Designing a nanobody against the ribonuclease VapC

The target was VapC from Haemophilus influenzae, the RNA-cleaving toxin of a bacterial toxin-antitoxin pair. The site lay across a helical surface and a neighboring loop near the target's C-terminus, and the binder was a nanobody of 117 residues. Every structure and every change in binding described here was computed, and none was measured in the laboratory.

Target sequence: MLKYMLDTNIVIYVIKRRPLEILSRFNQNAGKMCVSSITVAELYYGAEKSEYPERNIAVIEDFLSRLTILDYQPKHAAHFGNIKAELSKQGKLIGENDIHIAAHARSEGLILVSNNLREFERVIALRTENWV

Starting nanobody: QVQLVESGGGLVQPGGSLRLSCAASRSLSDHTVMGWYRQAPGKERESVASHLDDGSTKYADSVKGRFTISRDNAKNTVYLQMNSLKPEDTAVYYCTTFDLVTLRSSWGQGTQVTVSS

This is the structural model for those sequences.
Amino acid sequence: MLKYMLDTNIVIYVIKRRPLEILSRFNQNAGKMCVSSITVAELYYGAEKSEYPERNIAVIEDFLSRLTILDYQPKHAAHFGNIKAELSKQGKLIGENDIHIAAHARSEGLILVSNNLREFERVIALRTENWV
Amino acid sequence: QVQLVESGGGLVQPGGSLRLSCAASRSLSDHTVMGWYRQAPGKERESVASHLDDGSTKYADSVKGRFTISRDNAKNTVYLQMNSLKPEDTAVYYCTTFDLVTLRSSWGQGTQVTVSS
């Protein structure tokens, strides 16, 4: 049963730094973690713009093979519209893909894992944890 | 449409306590988040506490350890116990609901809390 959605930044951090404390959390939560297909898109963009696209794609695909990838669907898009409208009214918009990922996590009832919770502090009813 | 009625606000000395109540006009779904926001004069409205649909709670850093949110589903009521009150807690406090399925929000009219010596 899924419990956690990892945001893009925490995934990049784990791939690059291989921090022992976060890897321990991964082992404890095997089978409970996912990423949004929006995060997957961001990871591929990062690899394609890098000096070594093929190498970096291989690293990303190996990492993702251990996680569930959740497709982004109309029910998640409804949450996106709600979140973006609310943040826009406050003049506190965050990055577009961060809104999609927050929407995906909230609509699925998942805890969003991020190393920068300030991005998400104004999103109503979003559960968050920082594993760093 | 859910109507929310707050009560329990008032004037209190620093270090004092108040208990806010918010009654909903009808039963709320299992997907409903209830919470409290506050707005001080000249300040932005801020989240104070939330009681999420899974029973977990969330608090602003400024109130952790002093405020406690609780929910009585049989009475369709959410409570905010406010202890160790400080002058900076002076604000209008609003009860809110947010339904995670319909994406509709409801807001109460607000109740004034004033903490002054």

Residues are numbered sequentially along each chain, without an antibody numbering scheme. In the starting model, the binder's CDR3 loop laid Phe98, Leu100 and Leu103 against a patch formed by the target's Ala78, His79, Asn82, Arg106 and Ile124. Val33 of CDR1 touched the target's Ala125, while Leu52, Asp53, Asp54 and Lys58 of CDR2 met the stretch from Ala125 to Arg127. Glu44 in the binder's framework formed a salt bridge with the target's Lys92. Each variant was made from the current lead, initially this design, and compared with it.

Variant 1. Leu103Ile in CDR3 was predicted to be a much weaker binder than the current lead. Leucine had rested against the target's Ala78, His79 and Asn82, with a backbone hydrogen bond to Asn82. Isoleucine reached the same residues but lost the bond, and the binder's Leu52 slipped off the target's Ala125. New contacts with the target's Lys92 and Thr128 did not compensate. Isoleucine branches closer to the backbone than leucine does, which may have disturbed the loop in this design.

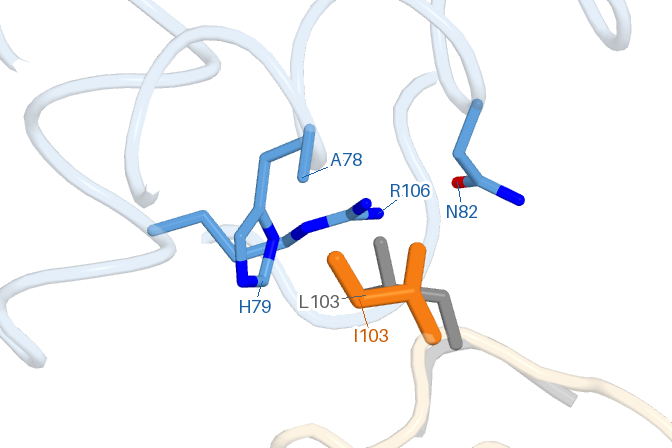
Leu103Ile beside the target's Ala78, His79, Asn82 and Arg106, with the old side chain in gray, the new one in orange and target residues in blue. Only one of the repeated predictions is pictured each time, with dashes for its possible hydrogen bonds; the text counts only contacts that most of the models share.

Variant 2. In terms of predicted binding, Leu103Phe was a large step backward. The ring touched the same target residues as leucine, but the backbone hydrogen bond to Asn82 disappeared, as did the contact between the binder's Phe98 and Asn82. A second aromatic ring may have crowded this part of the helical surface.

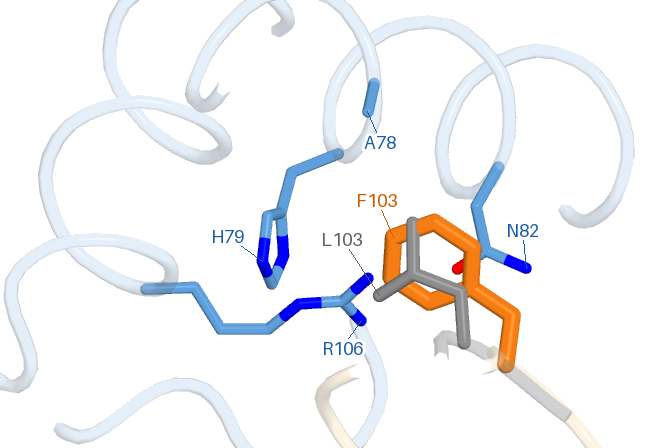
Leu103Phe with the target's Ala78, His79, Asn82 and Arg106.

Variant 3. With Ser56Asp in CDR2 and Leu100Val in CDR3, modelled affinity fell sharply. Serine had grazed the target's Arg127, whereas aspartate found no lasting partner. Valine kept the backbone hydrogen bond to the target's His79 but no longer lay against Arg106, probably because it is shorter than leucine. The binder's Asp61 also came close to the target's Glu121, an unfavorable meeting of negative charges. The loss could not be assigned to either mutation alone.

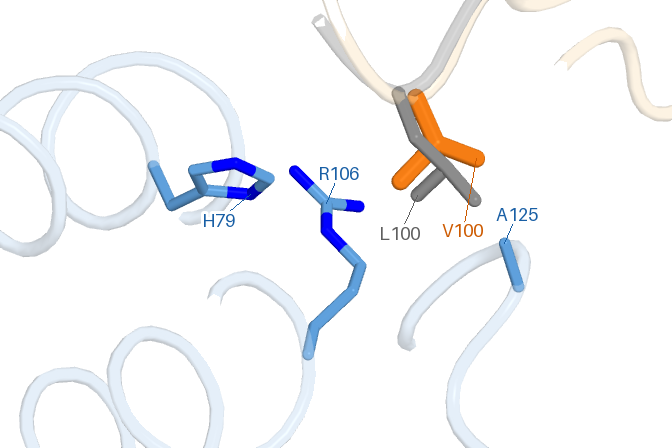
Leu100Val with the target's His79, Arg106 and Ala125.

Variant 4. The model suggested that Leu103Val left affinity lower than before. Valine still touched the target's His79 and Asn82, but gave up Ala78 and the backbone hydrogen bond. The binder shifted on the target, with its Phe98 taking up contact with Ala125 as its Leu52 let go. The contacts did not explain why this smaller side chain cost less than isoleucine had.

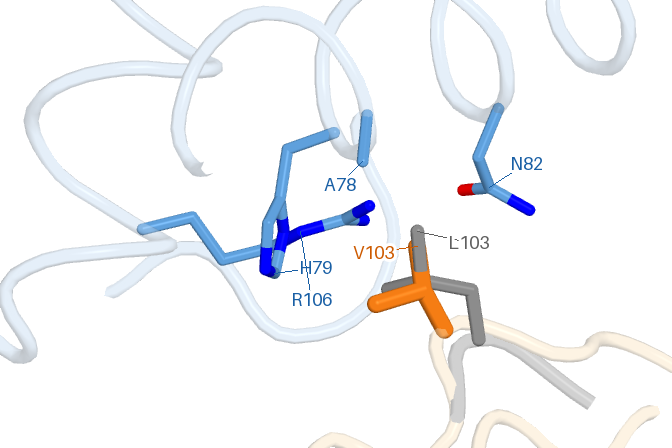
Leu103Val with the target's Ala78, His79, Asn82 and Arg106.

Variant 5. Leu103Asn rendered the binder far less potent in the prediction. The model could not place this variant reliably, so there were no new contacts to compare. Asparagine is close to leucine in size but carries a polar amide near the backbone, and it may have been a poor substitute for the nonpolar surface that covered the target's Ala78 and His79.

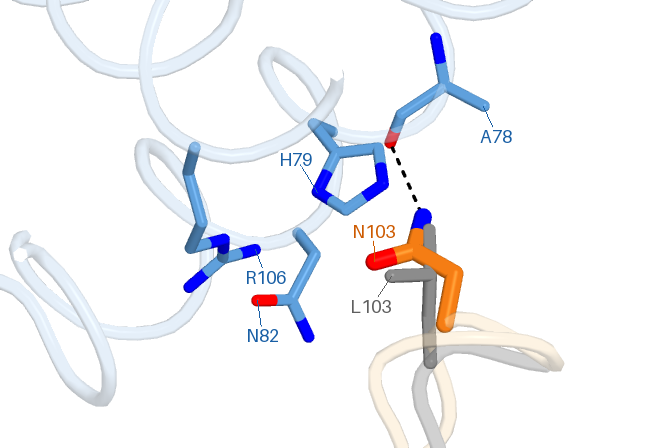
Leu103Asn with the target's Ala78, His79, Asn82 and Arg106.

Variant 6. Leu100Lys was expected to be a weaker binder than the current lead. Leucine had leaned on the target's Arg106 and made a backbone hydrogen bond to His79, but lysine only brushed those residues and Ala125. The binder's Phe98 gained contact with Ala125, while its Asp53 lost the salt bridge to the target's Arg127. A positive charge beside Arg106 was plausibly unwelcome, whereas leucine could cover the arginine's hydrocarbon stem without repulsion.

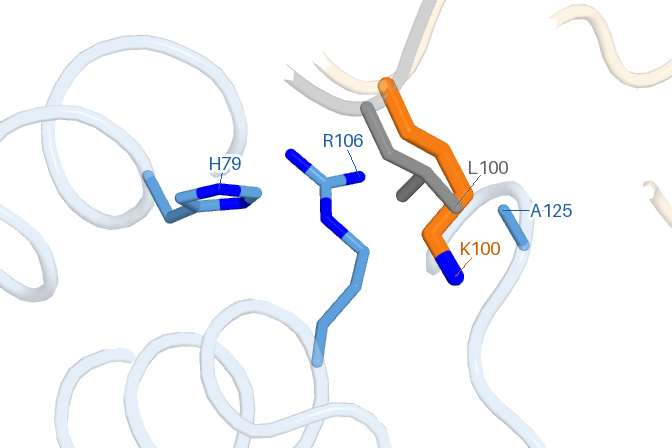
Leu100Lys with the target's His79, Arg106 and Ala125.

Variant 7. Leu52Ser together with Leu100Gln was a major setback for predicted binding. The leucines had covered separate parts of the target, position 52 at Ala125 and Arg127 and position 100 at Arg106. With both made polar, no trustworthy arrangement of the complex emerged. Loss of hydrophobic contact was a reasonable explanation, although the share of each mutation was unknown.

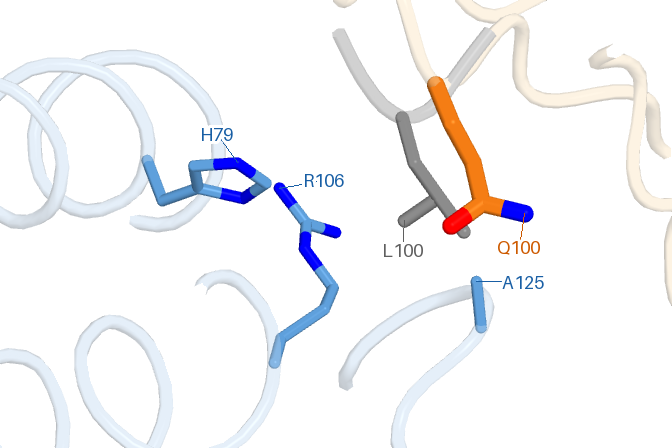
Leu100Gln with the target's His79, Arg106 and Ala125.

Variant 8. When the binder was modified by Leu52Phe in CDR2, its computed affinity rose. Phenylalanine lay against the target's Ala125 and Arg127, as leucine had. Around it, the binder's Ser56 gained a hydrogen bond to Arg127 and Phe98 reached Ala125, while Asp54 lost some close contact with Arg127 but kept its salt bridge. A broad aromatic face can sit well against an arginine side chain, which may explain the gain. This variant became the current lead.

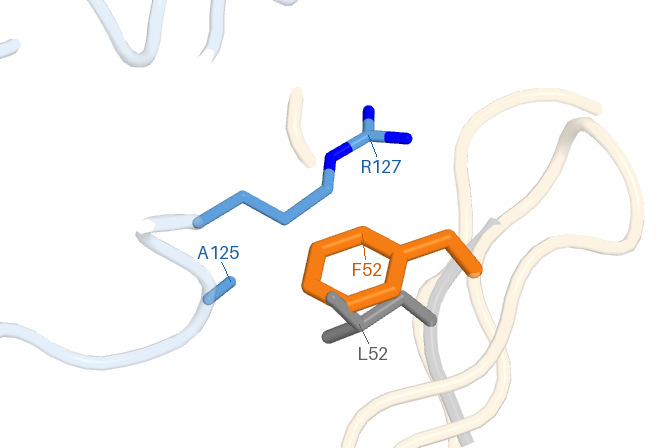
Leu52Phe with the target's Ala125 and Arg127.

Variant 9. The model suggested that Ser56Asp with Phe98Tyr left affinity about where it was. Aspartate replaced serine's hydrogen bond to the target's Arg127 with a salt bridge. Tyrosine traded close contact with the target's Asn82 for hydrogen bonds to Asn82 and Arg106, and still lay against Arg106, Ile124 and Ala125. The binder's Lys58 also met Arg127 and paired with the target's Glu129. Polar groups must shed water to form such bonds, which may be why they brought no net gain. Neither mutation was kept.

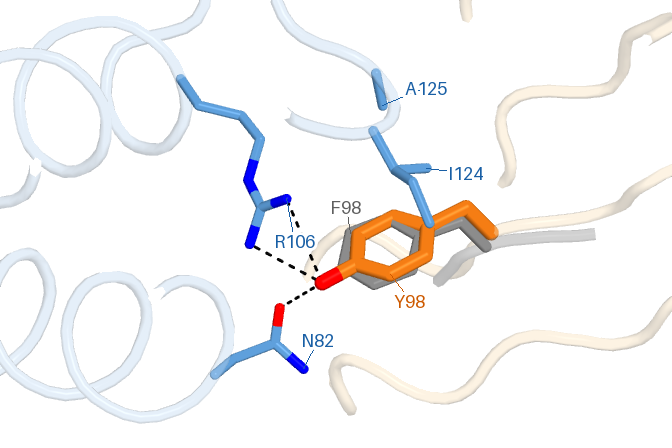
Phe98Tyr with the target's Asn82, Arg106, Ile124 and Ala125.

Variant 10. Phe52Leu and Leu103Met together made the binder less potent in the model. The restored leucine only skimmed the target's Ala125 and Arg127, and the binder's Ser56 lost its hydrogen bond to Arg127 as Asp54 settled back against it. Methionine kept contact with the target's Ala78, His79 and Asn82, but the backbone bonds from position 103 to Asn82 and from Leu100 to His79 were gone. Undoing the gain of variant 8 probably contributed, leaving methionine's own effect uncertain.

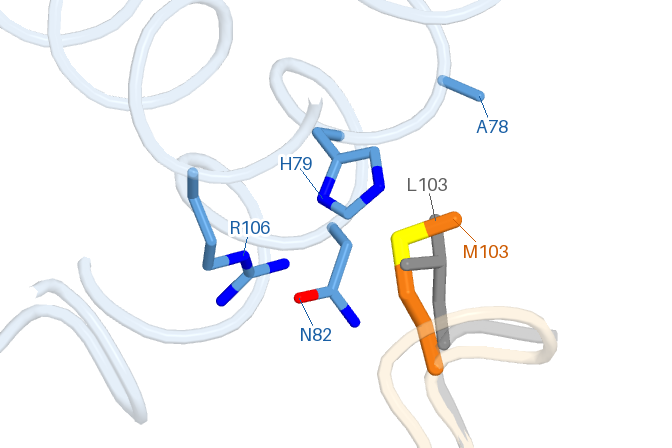
Leu103Met with the target's Ala78, His79, Asn82 and Arg106.

Variant 11. Phe52Met with Asp54Asn gave a weaker predicted binder than the current lead. Methionine touched the target's Ala125 but not Arg127, and neutral asparagine could not keep aspartate's salt bridge to that arginine. The binder's Ser56 also lost its bond to Arg127, and its Glu44 parted from the target's Lys92. Both mutations loosened the hold on Arg127, a likely cause of the decline, but their effects could not be separated.

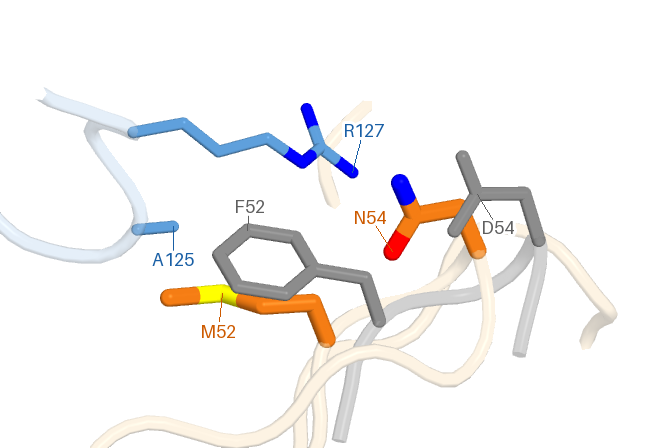
Phe52Met and Asp54Asn with the target's Ala125 and Arg127.

Variant 12. Leu103Ile, now made alongside Phe52, was neither a gain nor a loss in predicted binding. As in variant 1, isoleucine kept contact with the target's Ala78, His79 and Asn82 and lost the backbone hydrogen bond, so that bond alone could not account for the earlier drop. The binder's Trp107 reached the target's Ile124, and Ser56 released Arg127. A firmer hold through Phe52 may have made CDR3 more forgiving, a reminder that a mutation's effect depends on its background. The lead was unchanged.

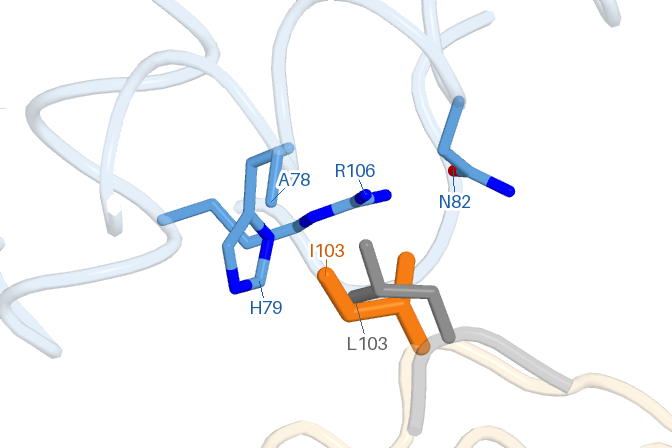
Leu103Ile with the target's Ala78, His79, Asn82 and Arg106.

Variant 13. With Phe98Leu and Leu103Gln, both in CDR3, modelled affinity increased. Leucine at 98 gave up the target's Asn82 but stayed against Arg106, Ile124 and Ala125. Glutamine preserved the contacts of Leu103, including the backbone hydrogen bond to Asn82. In the binder's framework, Tyr37 now touched the target's Ile124 and bonded to the backbone of Glu121. Phe52 extended to the target's Leu126, although Ser56 lost its bond to Arg127. The smaller residue at 98 may have let the framework approach, and glutamine's extra methylene may have given it a reach that asparagine lacked. Neither mutation was tested alone, and both passed into the new lead.

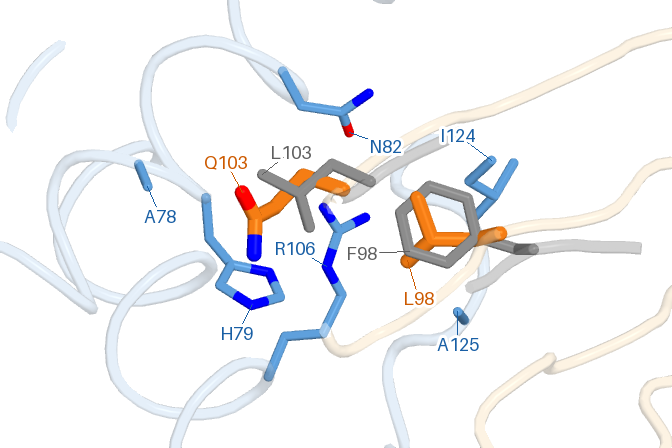
Phe98Leu and Leu103Gln with the target's Ala78, His79, Asn82, Arg106, Ile124 and Ala125.

Variant 14. The model suggested that Lys58Thr in CDR2 left affinity essentially unchanged. In the current lead, lysine made a hydrogen bond to the target's Thr128, whereas the shorter threonine had no regular partner. The binder's Ser56 regained its bond to Arg127, while Phe52 lost Leu126 and Asp53 lost its salt bridge to Arg127. The lysine's bond was apparently worth little, and the mutation was not carried forward.

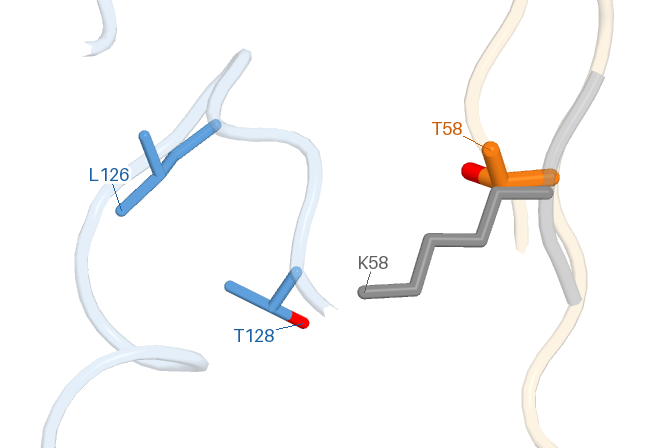
Lys58Thr with the target's Leu126 and Thr128.

Variant 15. Leu100Gly lowered the binder's predicted potency. The backbone hydrogen bond to the target's His79 survived, but no side chain remained to cover Arg106, and the binder's Leu98 lost contact with the target's Ile124. This single mutation suggested that the leucine side chain mattered in its own right, perhaps also because glycine leaves a loop more flexible.

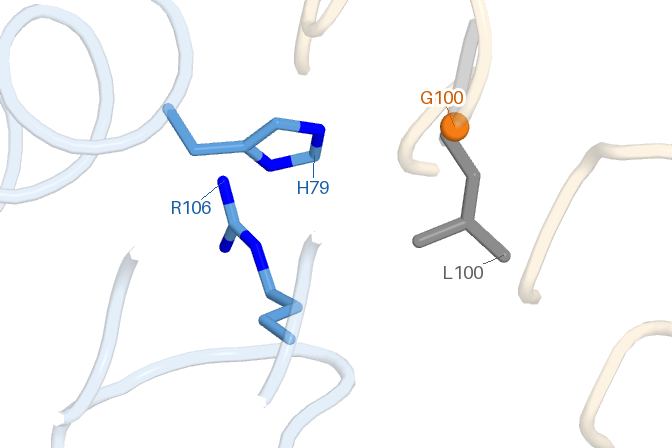
Leu100Gly with the target's His79 and Arg106.

Variant 16. Asp54Tyr in CDR2 was computed to be a far weaker binder than the current lead. Aspartate had formed a salt bridge with the target's Arg127, and with tyrosine the model found no dependable binding position. Loss of the charge, the bulk of the ring or both could have been responsible.

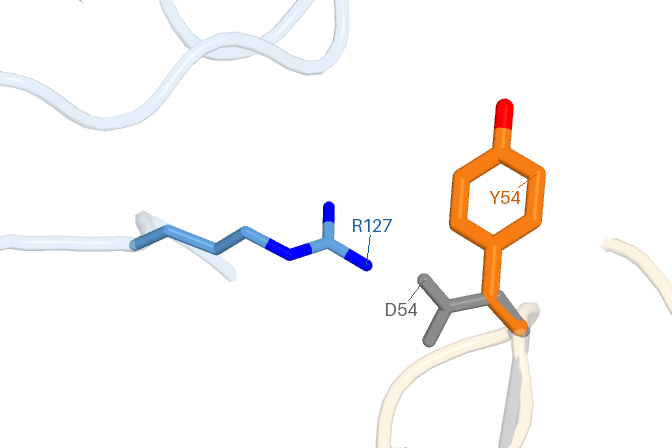
Asp54Tyr, laid onto the earlier design's pose, with the target's Arg127.

Variant 17. In terms of predicted binding, Lys58Gln was an improvement over the current lead. Where lysine had bonded to the target's Thr128, glutamine made hydrogen bonds to the backbone of Leu126 and Thr128. In CDR3, Gln103 also gained a hydrogen bond to the target's His79. An amide can both donate and accept hydrogen bonds, which suits an exposed backbone. Since threonine had removed the positive charge without benefit, the gain more likely came from glutamine's reach and bonding. The mutation was kept.

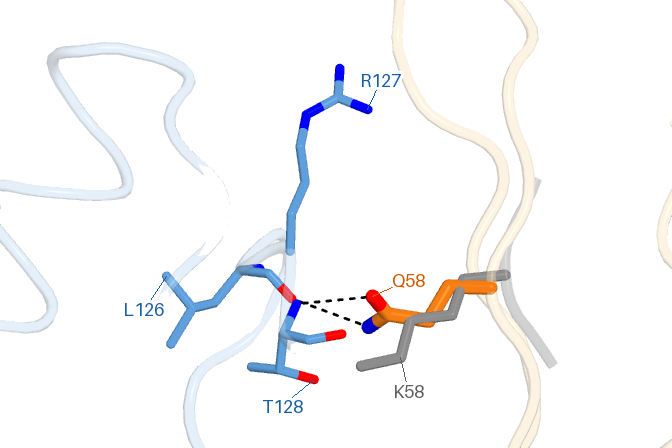
Lys58Gln with the target's Leu126, Arg127 and Thr128.

Variant 17 was the best design overall, carrying Leu52Phe, Lys58Gln, Phe98Leu and Leu103Gln. It was predicted to bind far better than the starting nanobody, and its interface was modelled with confidence.

Final nanobody: QVQLVESGGGLVQPGGSLRLSCAASRSLSDHTVMGWYRQAPGKERESVASHFDDGSTQYADSVKGRFTISRDNAKNTVYLQMNSLKPEDTAVYYCTTLDLVTQRSSWGQGTQVTVSS

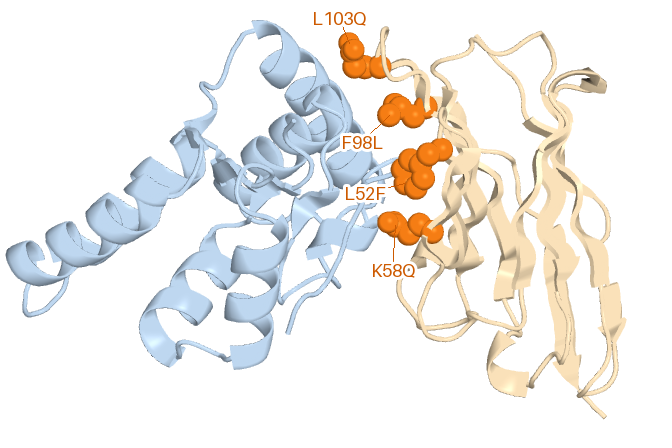
The final complex, with the target in pale blue, the binder in pale orange and the side chains that differ from the start as orange spheres.

Along the target's loop, the predictions favored surrounding Arg127 with an aromatic ring at binder position 52 and an aspartate at 54, supported by Asp53 and Ser56. At binder position 58 they favored a glutamine able to reach the backbone of the target's Leu126 and Thr128.

Across the target's Arg106, Ile124 and Ala125, they favored nonpolar side chains, with leucine at binder positions 98 and 100. Position 103 did best as glutamine, in combination with Leu98, lying against the target's Ala78, His79 and Asn82 and hydrogen bonding to the latter two. Residues that were never varied completed the modelled interface: the binder's Val33 met Ala125, Tyr37 and Trp107 met Ile124, Glu44 paired with Lys92 and Arg122, and Ser105 and Trp107 bonded to Glu86.

The predictions argued against giving up the ring at 52 or the aspartate at 54, and against shortening Leu100 or putting a positive charge there. Phenylalanine, valine and asparagine at 103 all fared poorly in the starting design, while isoleucine was at best neutral. Extra polar bonds did not guarantee a gain, and the favored designs combined them with close nonpolar contact on both parts of the site.